The target was propanediol dehydratase from Enterococcus.

Target sequence: MDKPAIIVYAEKLEEGLLNAFLYGIEEESIPYRVERKVYTDAAQTAYEAALASPLNVGIGYYQDTLCLHHKSLKRMEPYQVLAHVSIVPHVILRNFGSNAARIVKNTPLKSLELLEVNQ

Starting minibinder sequence: QSPREIILMLYIRLAILKLIQKQLIKKGASKEAIRAVNKGIRAIRNFLFGPSKANREQFEETDRQQ

Here is the predicted structure of the unmutated complex.
Amino acid sequence: MDKPAIIVYAEKLEEGLLNAFLYGIEEESIPYRVERKVYTDAAQTAYEAALASPLNVGIGYYQDTLCLHHKSLKRMEPYQVLAHVSIVPHVILRNFGSNAARIVKNTPLKSLELLEVNQ
Amino acid sequence: QSPREIILMLYIRLAILKLIQKQLIKKGASKEAIRAVNKGIRAIRNFLFGPSKANREQFEETDRQQ
């Protein structure tokens, strides 16, 4: 049995952007493995990563887009999608990575929206 | 304005539109006014997160908590 890990397929993702969301996974204390693979789009790439993951959770990068996926979902219906990755605030990338771990832990997901509105 | 600044401004505008939406609903504003704000919120979410049905469920849960 392979070691438990979230699988990250991150072909051509700039290292600083990669590390920004990986830190989100690390702070939730869930193991991950990064591999240089890519498929036809971000959703497919994430789905293949989820299939390869012993924890059933995958992240895929393709053309400035990140997808968070789970083995049990329909291939073209990922959990979350984040566009414009190269220019998004890094706190959003960190929350995206944290959410991959939170799916594994079955805890509430963080918002990918920068500001909460409180009354 | 740089592309990074534009993206940041869209995140901020999204938060403002969500506040406006809450106030319009609380005050019983017209359906037309609420629809216009909802359309703006949806447009920004589609741009930032893609037109994915998967994200819709997550954002609806977040909106209920706020």
């Amino acid at each position: 049995m392979d070691k438990p890990a979230i699988i990250v397929y991150a072909e051509k993702l700039e290292e600083g952007l990669l590390n920004a969301f990986l830190y989100g996974i690390e702070e939730e204390s869930i193991p991950y493995r990064v591999e240089r693979k890519v498929y036809t789009d971000a959703a497919q790439t994430a789905y293949e990563a989820a299939l390869a993951s012993p924890l059933n959770v995958g992240i895929g990068y393709y053309q400035d887009t990140l997808c968070l996926h789970h083995k049990s979902l329909k291939r073209m219906e990922p959990y979350q999608v984040l566009a414009h990755v190269s220019i998004v605030p890094h706190v959003i990338l960190r929350n995206f990575g944290s959410n991959a771990a939170r799916i594994v832990k079955n805890t509430p997901l963080k918002s990918l929206e920068l500001l909460e509105v409180n009354q | 304005q740089s592309p990074r600044e534009i993206i940041l401004m869209l995140y901020i505008r999204l938060a403002i539109l969500k506040l406006i939406q809450k106030q319009l609903i609380k005050k019983g504003a017209s359906k037309e006014a609420i629809r216009a704000v909802n359309k703006g919120i949806r447009a920004i979410r589609n741009f930032l997160f893609g037109p994915s049905k998967a994200n819709r469920e997550q954002f609806e849960e977040t909106d209920r908590q706020q």

All structures and outcomes described here came from computational predictions of the interface, and no affinity was measured.

The first variant, Q58L, was expected to enhance affinity over the starting design. In the binder's third helix, Q58 had grazed target Q80 and the stretch from L109 to L112, whereas leucine only brushed target E113. Nearby, binder S52 came to rest against target Q80 and V81, and binder K53 against target L73, although binder Y11 lost its packing with target E113. The benefit may therefore have been indirect. This variant became the reference, the design on which further mutations were made.

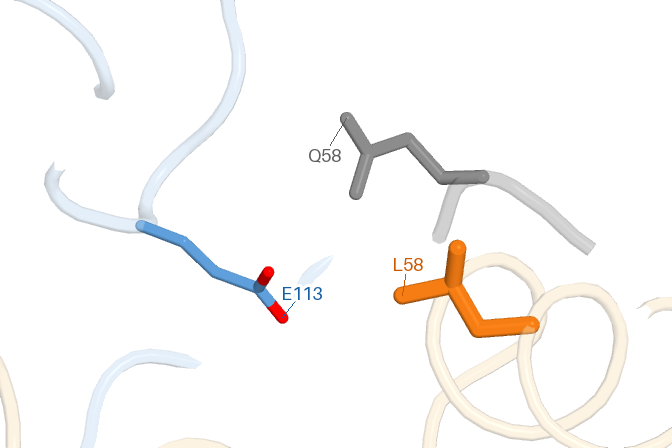
Q58L near target E113, with the old side chain in gray, the new one in orange and target residues in blue. In every panel, a dashed line is a polar contact in that particular model; the description keeps to bonds found in a majority of the models.

L19Q+D63E+Q65N was also predicted to enhance affinity, and all three mutations were kept. In the first helix, L19 had lightly touched target V117 and Q119, and glutamine lay just as loosely by target E116 and Q119. A polar residue may have suited this margin, but binder positions 63 and 65 had no stable partners, and the contacts offered no clear explanation.

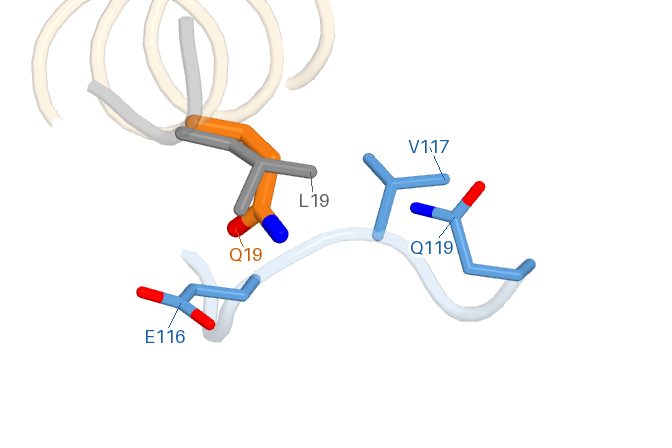
L19Q beside target E116, V117 and Q119.

For A15I+I16F+S52T, the prediction was a large reduction in affinity, and the binder could not be placed reliably. In the reference, binder A15 and I16 skimmed the target's C-terminal segment, while loop residue S52 lay against target Q80 and V81. Each replacement added bulk, so crowding at either site was plausible.

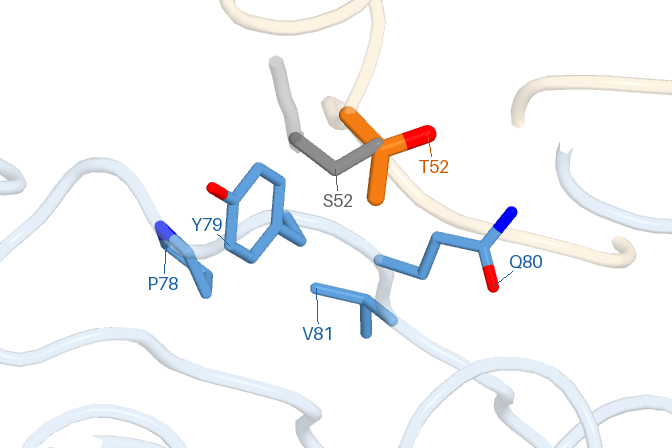
S52T with target P78, Y79, Q80 and V81.

R4K+K22I+L58I was expected to reduce affinity. Lysine at binder position 4 still leaned on target I87 but lacked the arginine's hydrogen bond to the backbone of target S86. K22I removed a salt bridge to target E116, and L58I gave up a glancing contact with target E113. The binder also shifted, losing the S52 and K53 packing acquired with Q58L.

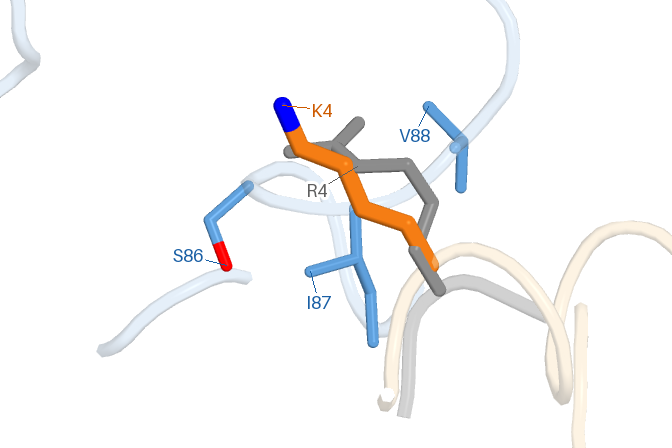
R4K alongside target S86, I87 and V88.

With L14Q+K18R+K22R, predicted affinity fell sharply, and no dependable model of the complex emerged. Along the first helix, L14 had packed against target E113, while K18 and K22 formed salt bridges with target E113 and E116, respectively. Since arginine preserved the charge, the cause may have been its different shape or the loss of the nonpolar leucine.

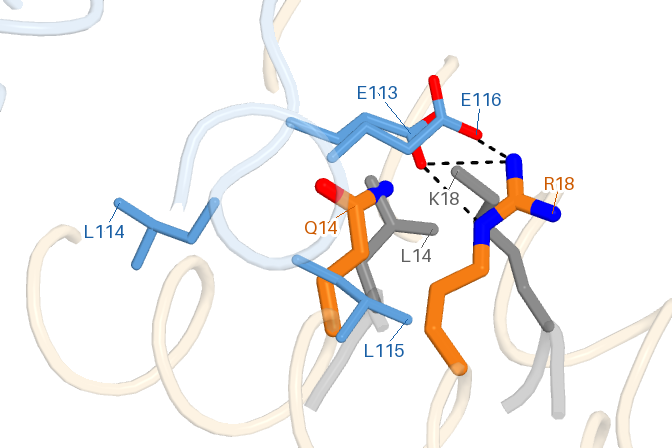
K18R and L14Q near target E113 through E116.

N38D+R45K+L48F+A54E was expected to reduce affinity greatly, leaving the binding mode uncertain. Binder R45 had paired with target E113, and binder L48 and A54 had made backbone hydrogen bonds to target A83 and Y79; binder N38 had no steady partner. Lysine's shorter reach or phenylalanine's bulk could have disturbed the second helix's fit, but the effects could not be separated.

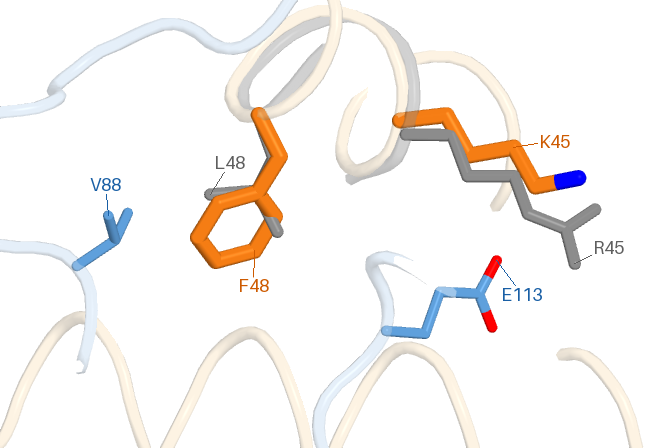
L48F and R45K with target V88 and E113.

The combination Q21R+A54E+T62E enhanced predicted affinity and became the reference. In the third helix, E54 kept the backbone hydrogen bond to target Y79 and added hydrogen bonding and packing with target Q80, whose amide is a natural partner for a carboxylate. Binder positions 21 and 62 stayed off the interface, making A54E the likeliest contributor, though it was not tested alone. The result also suggested that the previous variant had suffered from its other mutations.

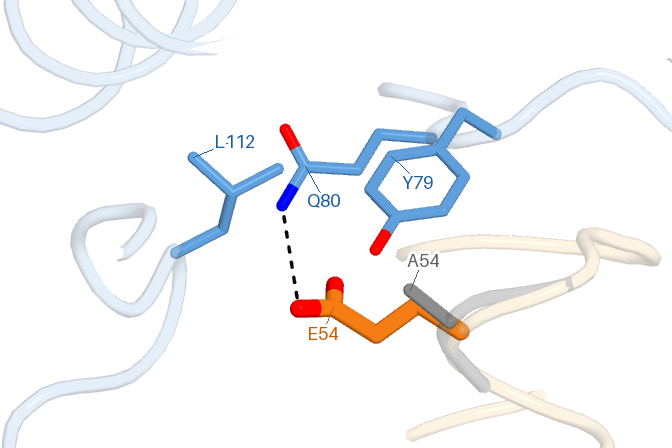
A54E beside target Y79, Q80 and L112.

Y11M+R45K+R64E was predicted to reduce affinity severely, and its position on the target was unresolved. Binder Y11, in the first helix, had covered a hydrophobic patch of target V88, P89, I92 and L114, where flexible methionine may have been a poor substitute for a broad ring. R45K again altered a salt-bridge partner of target E113, while binder R64 had made no lasting contact.

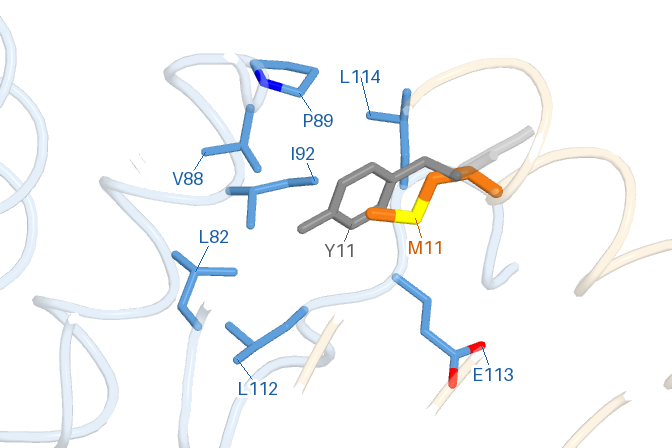
Y11M among target residues including V88, P89, I92 and L114.

R4S+Y11F+F49I likewise brought a large expected reduction in affinity, with no trustworthy placement. Phenylalanine retained the ring at binder position 11, removing only the hydroxyl. However, R4S shortened a side chain resting on target I87, and F49I replaced the ring lying against target L82, L112 and E113. Whether the hydroxyl itself mattered thus remained open.

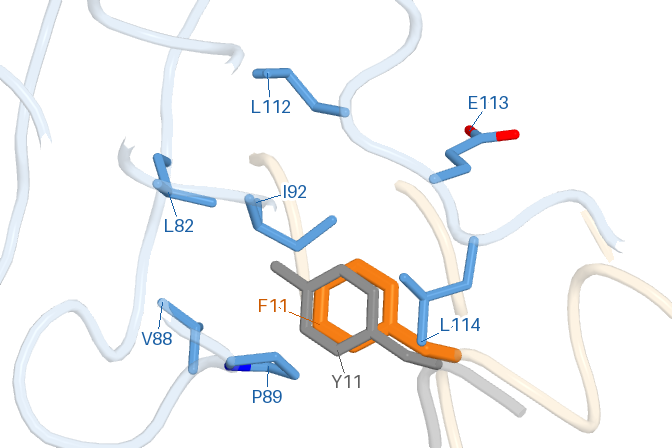
Y11F with target residues including V88, P89, I92 and L114.

P3Y+R45L+F47H+E54Q was expected to reduce affinity markedly, although the complex could still be modelled. Binder Y3 gained packing with target H84 and I87 and a hydrogen bond to that histidine. Against this, R45L abolished a salt bridge to target E113, and F47H lost the packing and backbone hydrogen bond with target H84. Binder Q54 still hydrogen-bonded to target Q80 but no longer to the backbone of target Y79. These losses apparently outweighed the gains at the binder's N-terminus.

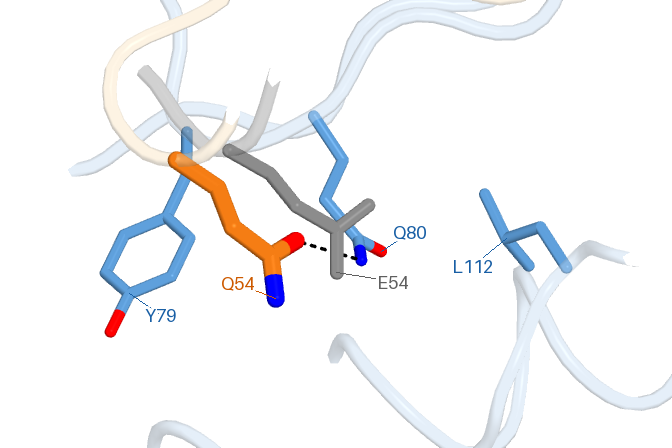
E54Q near target Y79, Q80 and L112.

After R4M+F49I+P51F, computed affinity was far lower, and the binder had no well-defined placement. In the reference, binder R4 met target I87, and loop residue P51 grazed target P78 and V81. This second steep decline involving F49I suggested that a branched aliphatic side chain could not replace the ring against target L82 and L112, although both variants also mutated R4.

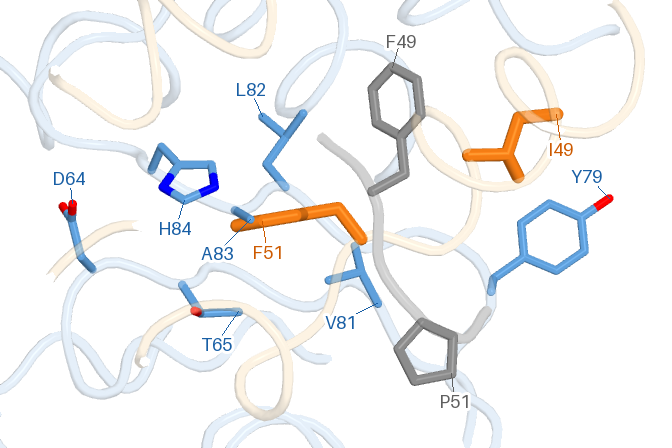
F49I and P51F with target residues including Y79, V81, L82 and H84.

Q19K+L48K+L58F was expected to reduce affinity substantially and gave no reliable complex. Of the original binder residues, only L48 had been firmly engaged, through a backbone hydrogen bond to target A83. Lysine can make the same bond, so any harm at that position more probably came from its charge or from altered local packing. The larger ring at binder position 58 could also have contributed.

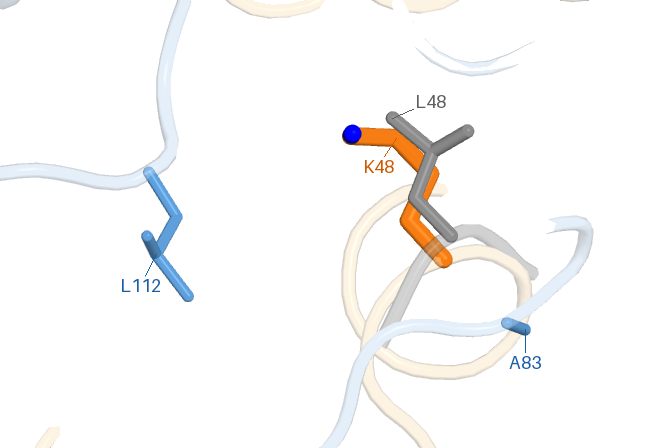
L48K beside target A83 and L112.

R4K+I12M+E54R reduced predicted affinity. Binder positions 4 and 12 kept their respective contacts with target I87 and, faintly, L114. Binder R54 retained the backbone bond to target Y79 and lay against both that residue and target Q80, but the hydrogen bond to Q80 disappeared. This was consistent with a preference for a hydrogen-bond acceptor at position 54, without isolating it.

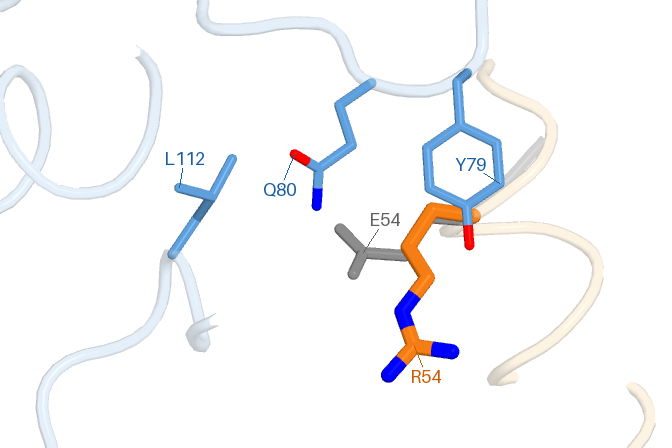
E54R with target Y79, Q80 and L112.

For R45Q+L48Y+S52Q+K53E, affinity was expected to drop steeply, and the docking was uncertain. R45Q neutralized a partner of target E113, while K53E put a negative charge where lysine had lain against target L73, E77 and Y79. Both changes plausibly suited these acidic sites poorly, and the enlarged side chains at binder positions 48 and 52 may have added strain.

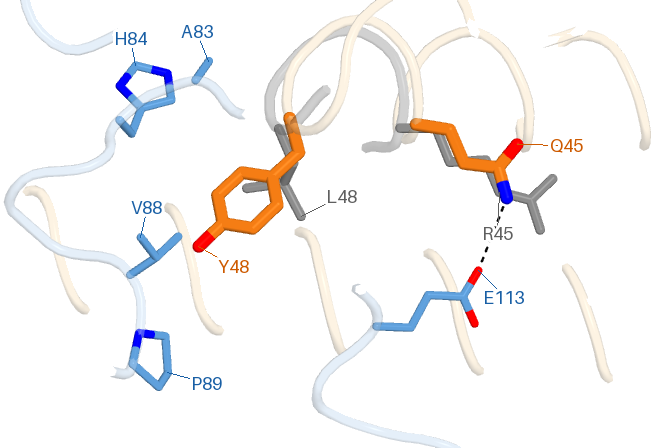
L48Y and R45Q near target A83, H84, V88, P89 and E113.

R35K+R56K+F59N+N65Q was predicted to reduce affinity. Among these binder positions, only 56 contacted the target steadily. Lysine there preserved the salt bridge to target E77 but lost the arginine's packing against it, and binder K53 also ceased to pack against that glutamate. Charge alone may therefore have been insufficient at this edge of the interface.

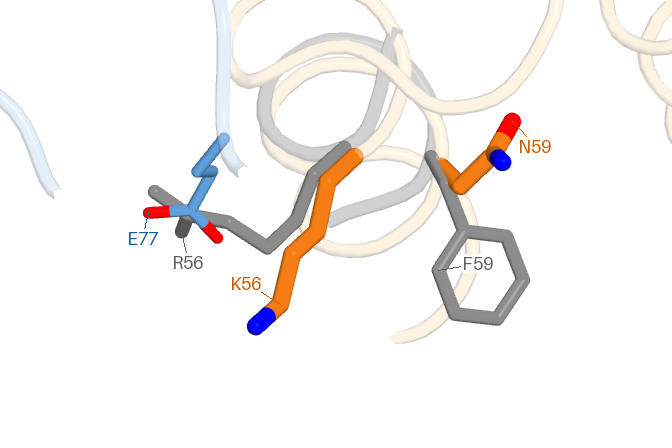
R56K and F59N with target E77.

M9E+Q19R+I20E+P51S was expected to enhance affinity and was adopted as the reference. Binder R19 came within light contact of target E116, a complementary charge, while binder S51 brushed target P78 and V81 as proline had. M9E and I20E replaced hydrophobic residues outside the interface with charges that may have suited solvent better. The small contact changes did not establish a cause.

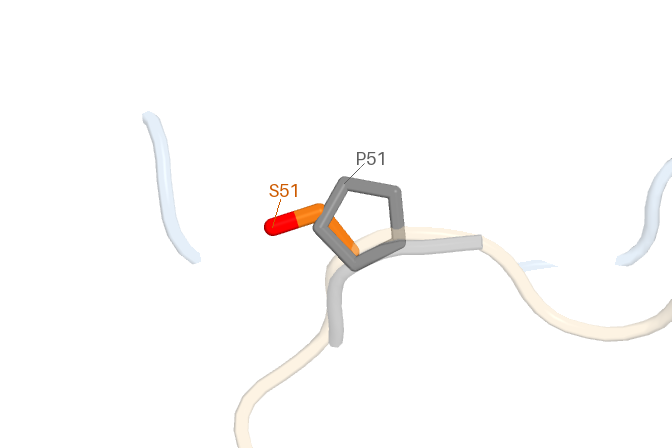
P51S in the binder, with no target residue near enough to be drawn.

With L8N+F47L+F49H+E54R, a large reduction in affinity was predicted, and no convincing arrangement was found. The variant replaced both second-helix phenylalanines, F47 against target H84 and F49 against target L82, L112 and E113. Loss of this nonpolar aromatic surface was a reasonable explanation, although E54R had already appeared in a disfavored variant and L8N brought polarity near target P89 and L114.

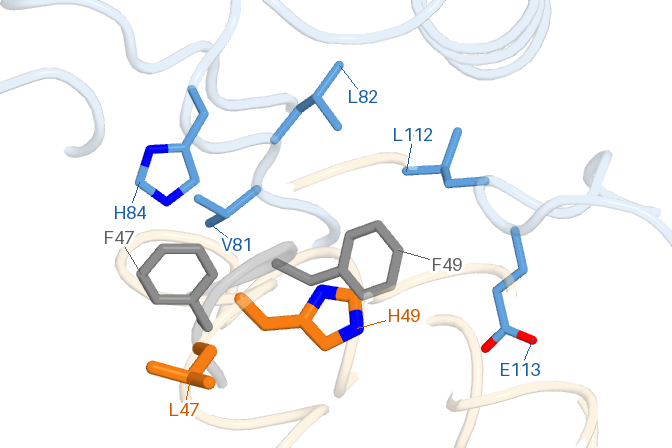
F49H and F47L among target V81, L82, H84, L112 and E113.

I7V+K18Q+L48V was expected to reduce affinity. Binder I7 had reached target H84, I87 and V88, whereas the smaller valine reached only I87. K18Q exchanged a salt bridge to target E113 for a hydrogen bond, and binder V48 kept the backbone bond to target A83. Diminished packing and weaker electrostatic attraction were the most apparent costs.

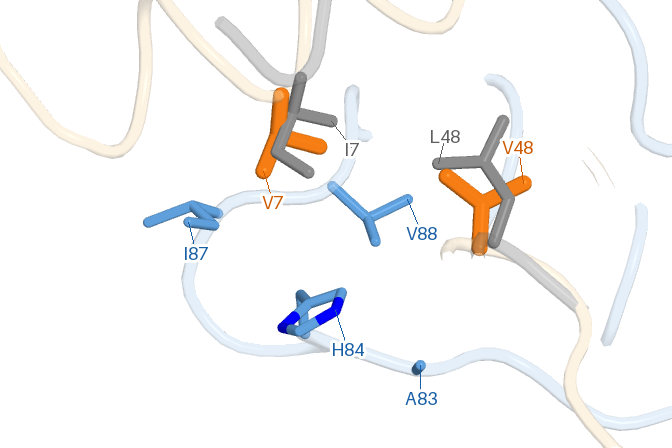
I7V and L48V beside target A83, H84, I87 and V88.

The best design overall was the reference established by M9E+Q19R+I20E+P51S. It differed from the start by M9E+L19R+I20E+Q21R+P51S+A54E+Q58L+T62E+D63E+Q65N, which together were expected to enhance affinity greatly, and its interface was modelled with confidence.

Final sequence: QSPREIILELYIRLAILKRERKQLIKKGASKEAIRAVNKGIRAIRNFLFGSSKENRELFEEEERNQ

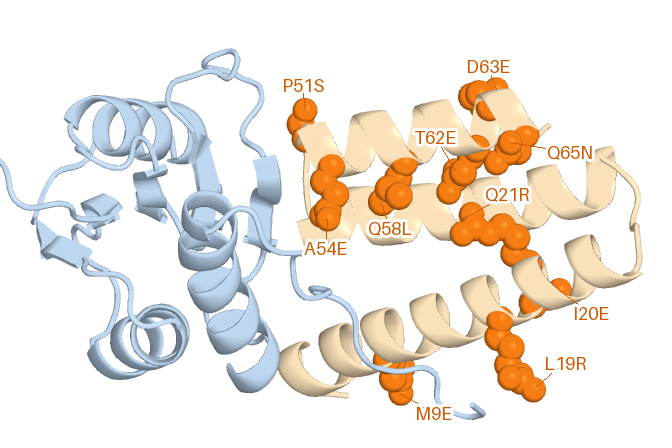
The final complex, with the target in pale blue, the binder in pale orange and side chains that differ from the start as orange spheres.

Taken together, the predictions favored a binder that covered the target's nonpolar surface with large side chains: I7 against target H84, I87 and V88, Y11 against target V88, P89, I92 and L114, F47 against target H84, and F49 against target L82 and L112. They also favored positive charge opposite the target's glutamates, with binder K18 and R45 at E113 and binder R56 at E77. Binder R4 met target S86 and I87, while the backbones of binder L48, K53 and E54 bonded to target A83, P78 and Y79, and the E54 side chain offered an acceptor to target Q80.

Variants that shrank the hydrophobic anchors, neutralized the partners of target E113, exchanged interface arginines for lysine, replaced binder L48 or enlarged binder S52 all had lower predicted affinity, although these mutations always came with others. The favored variants left those residues intact and changed the periphery, mostly toward polar or charged side chains.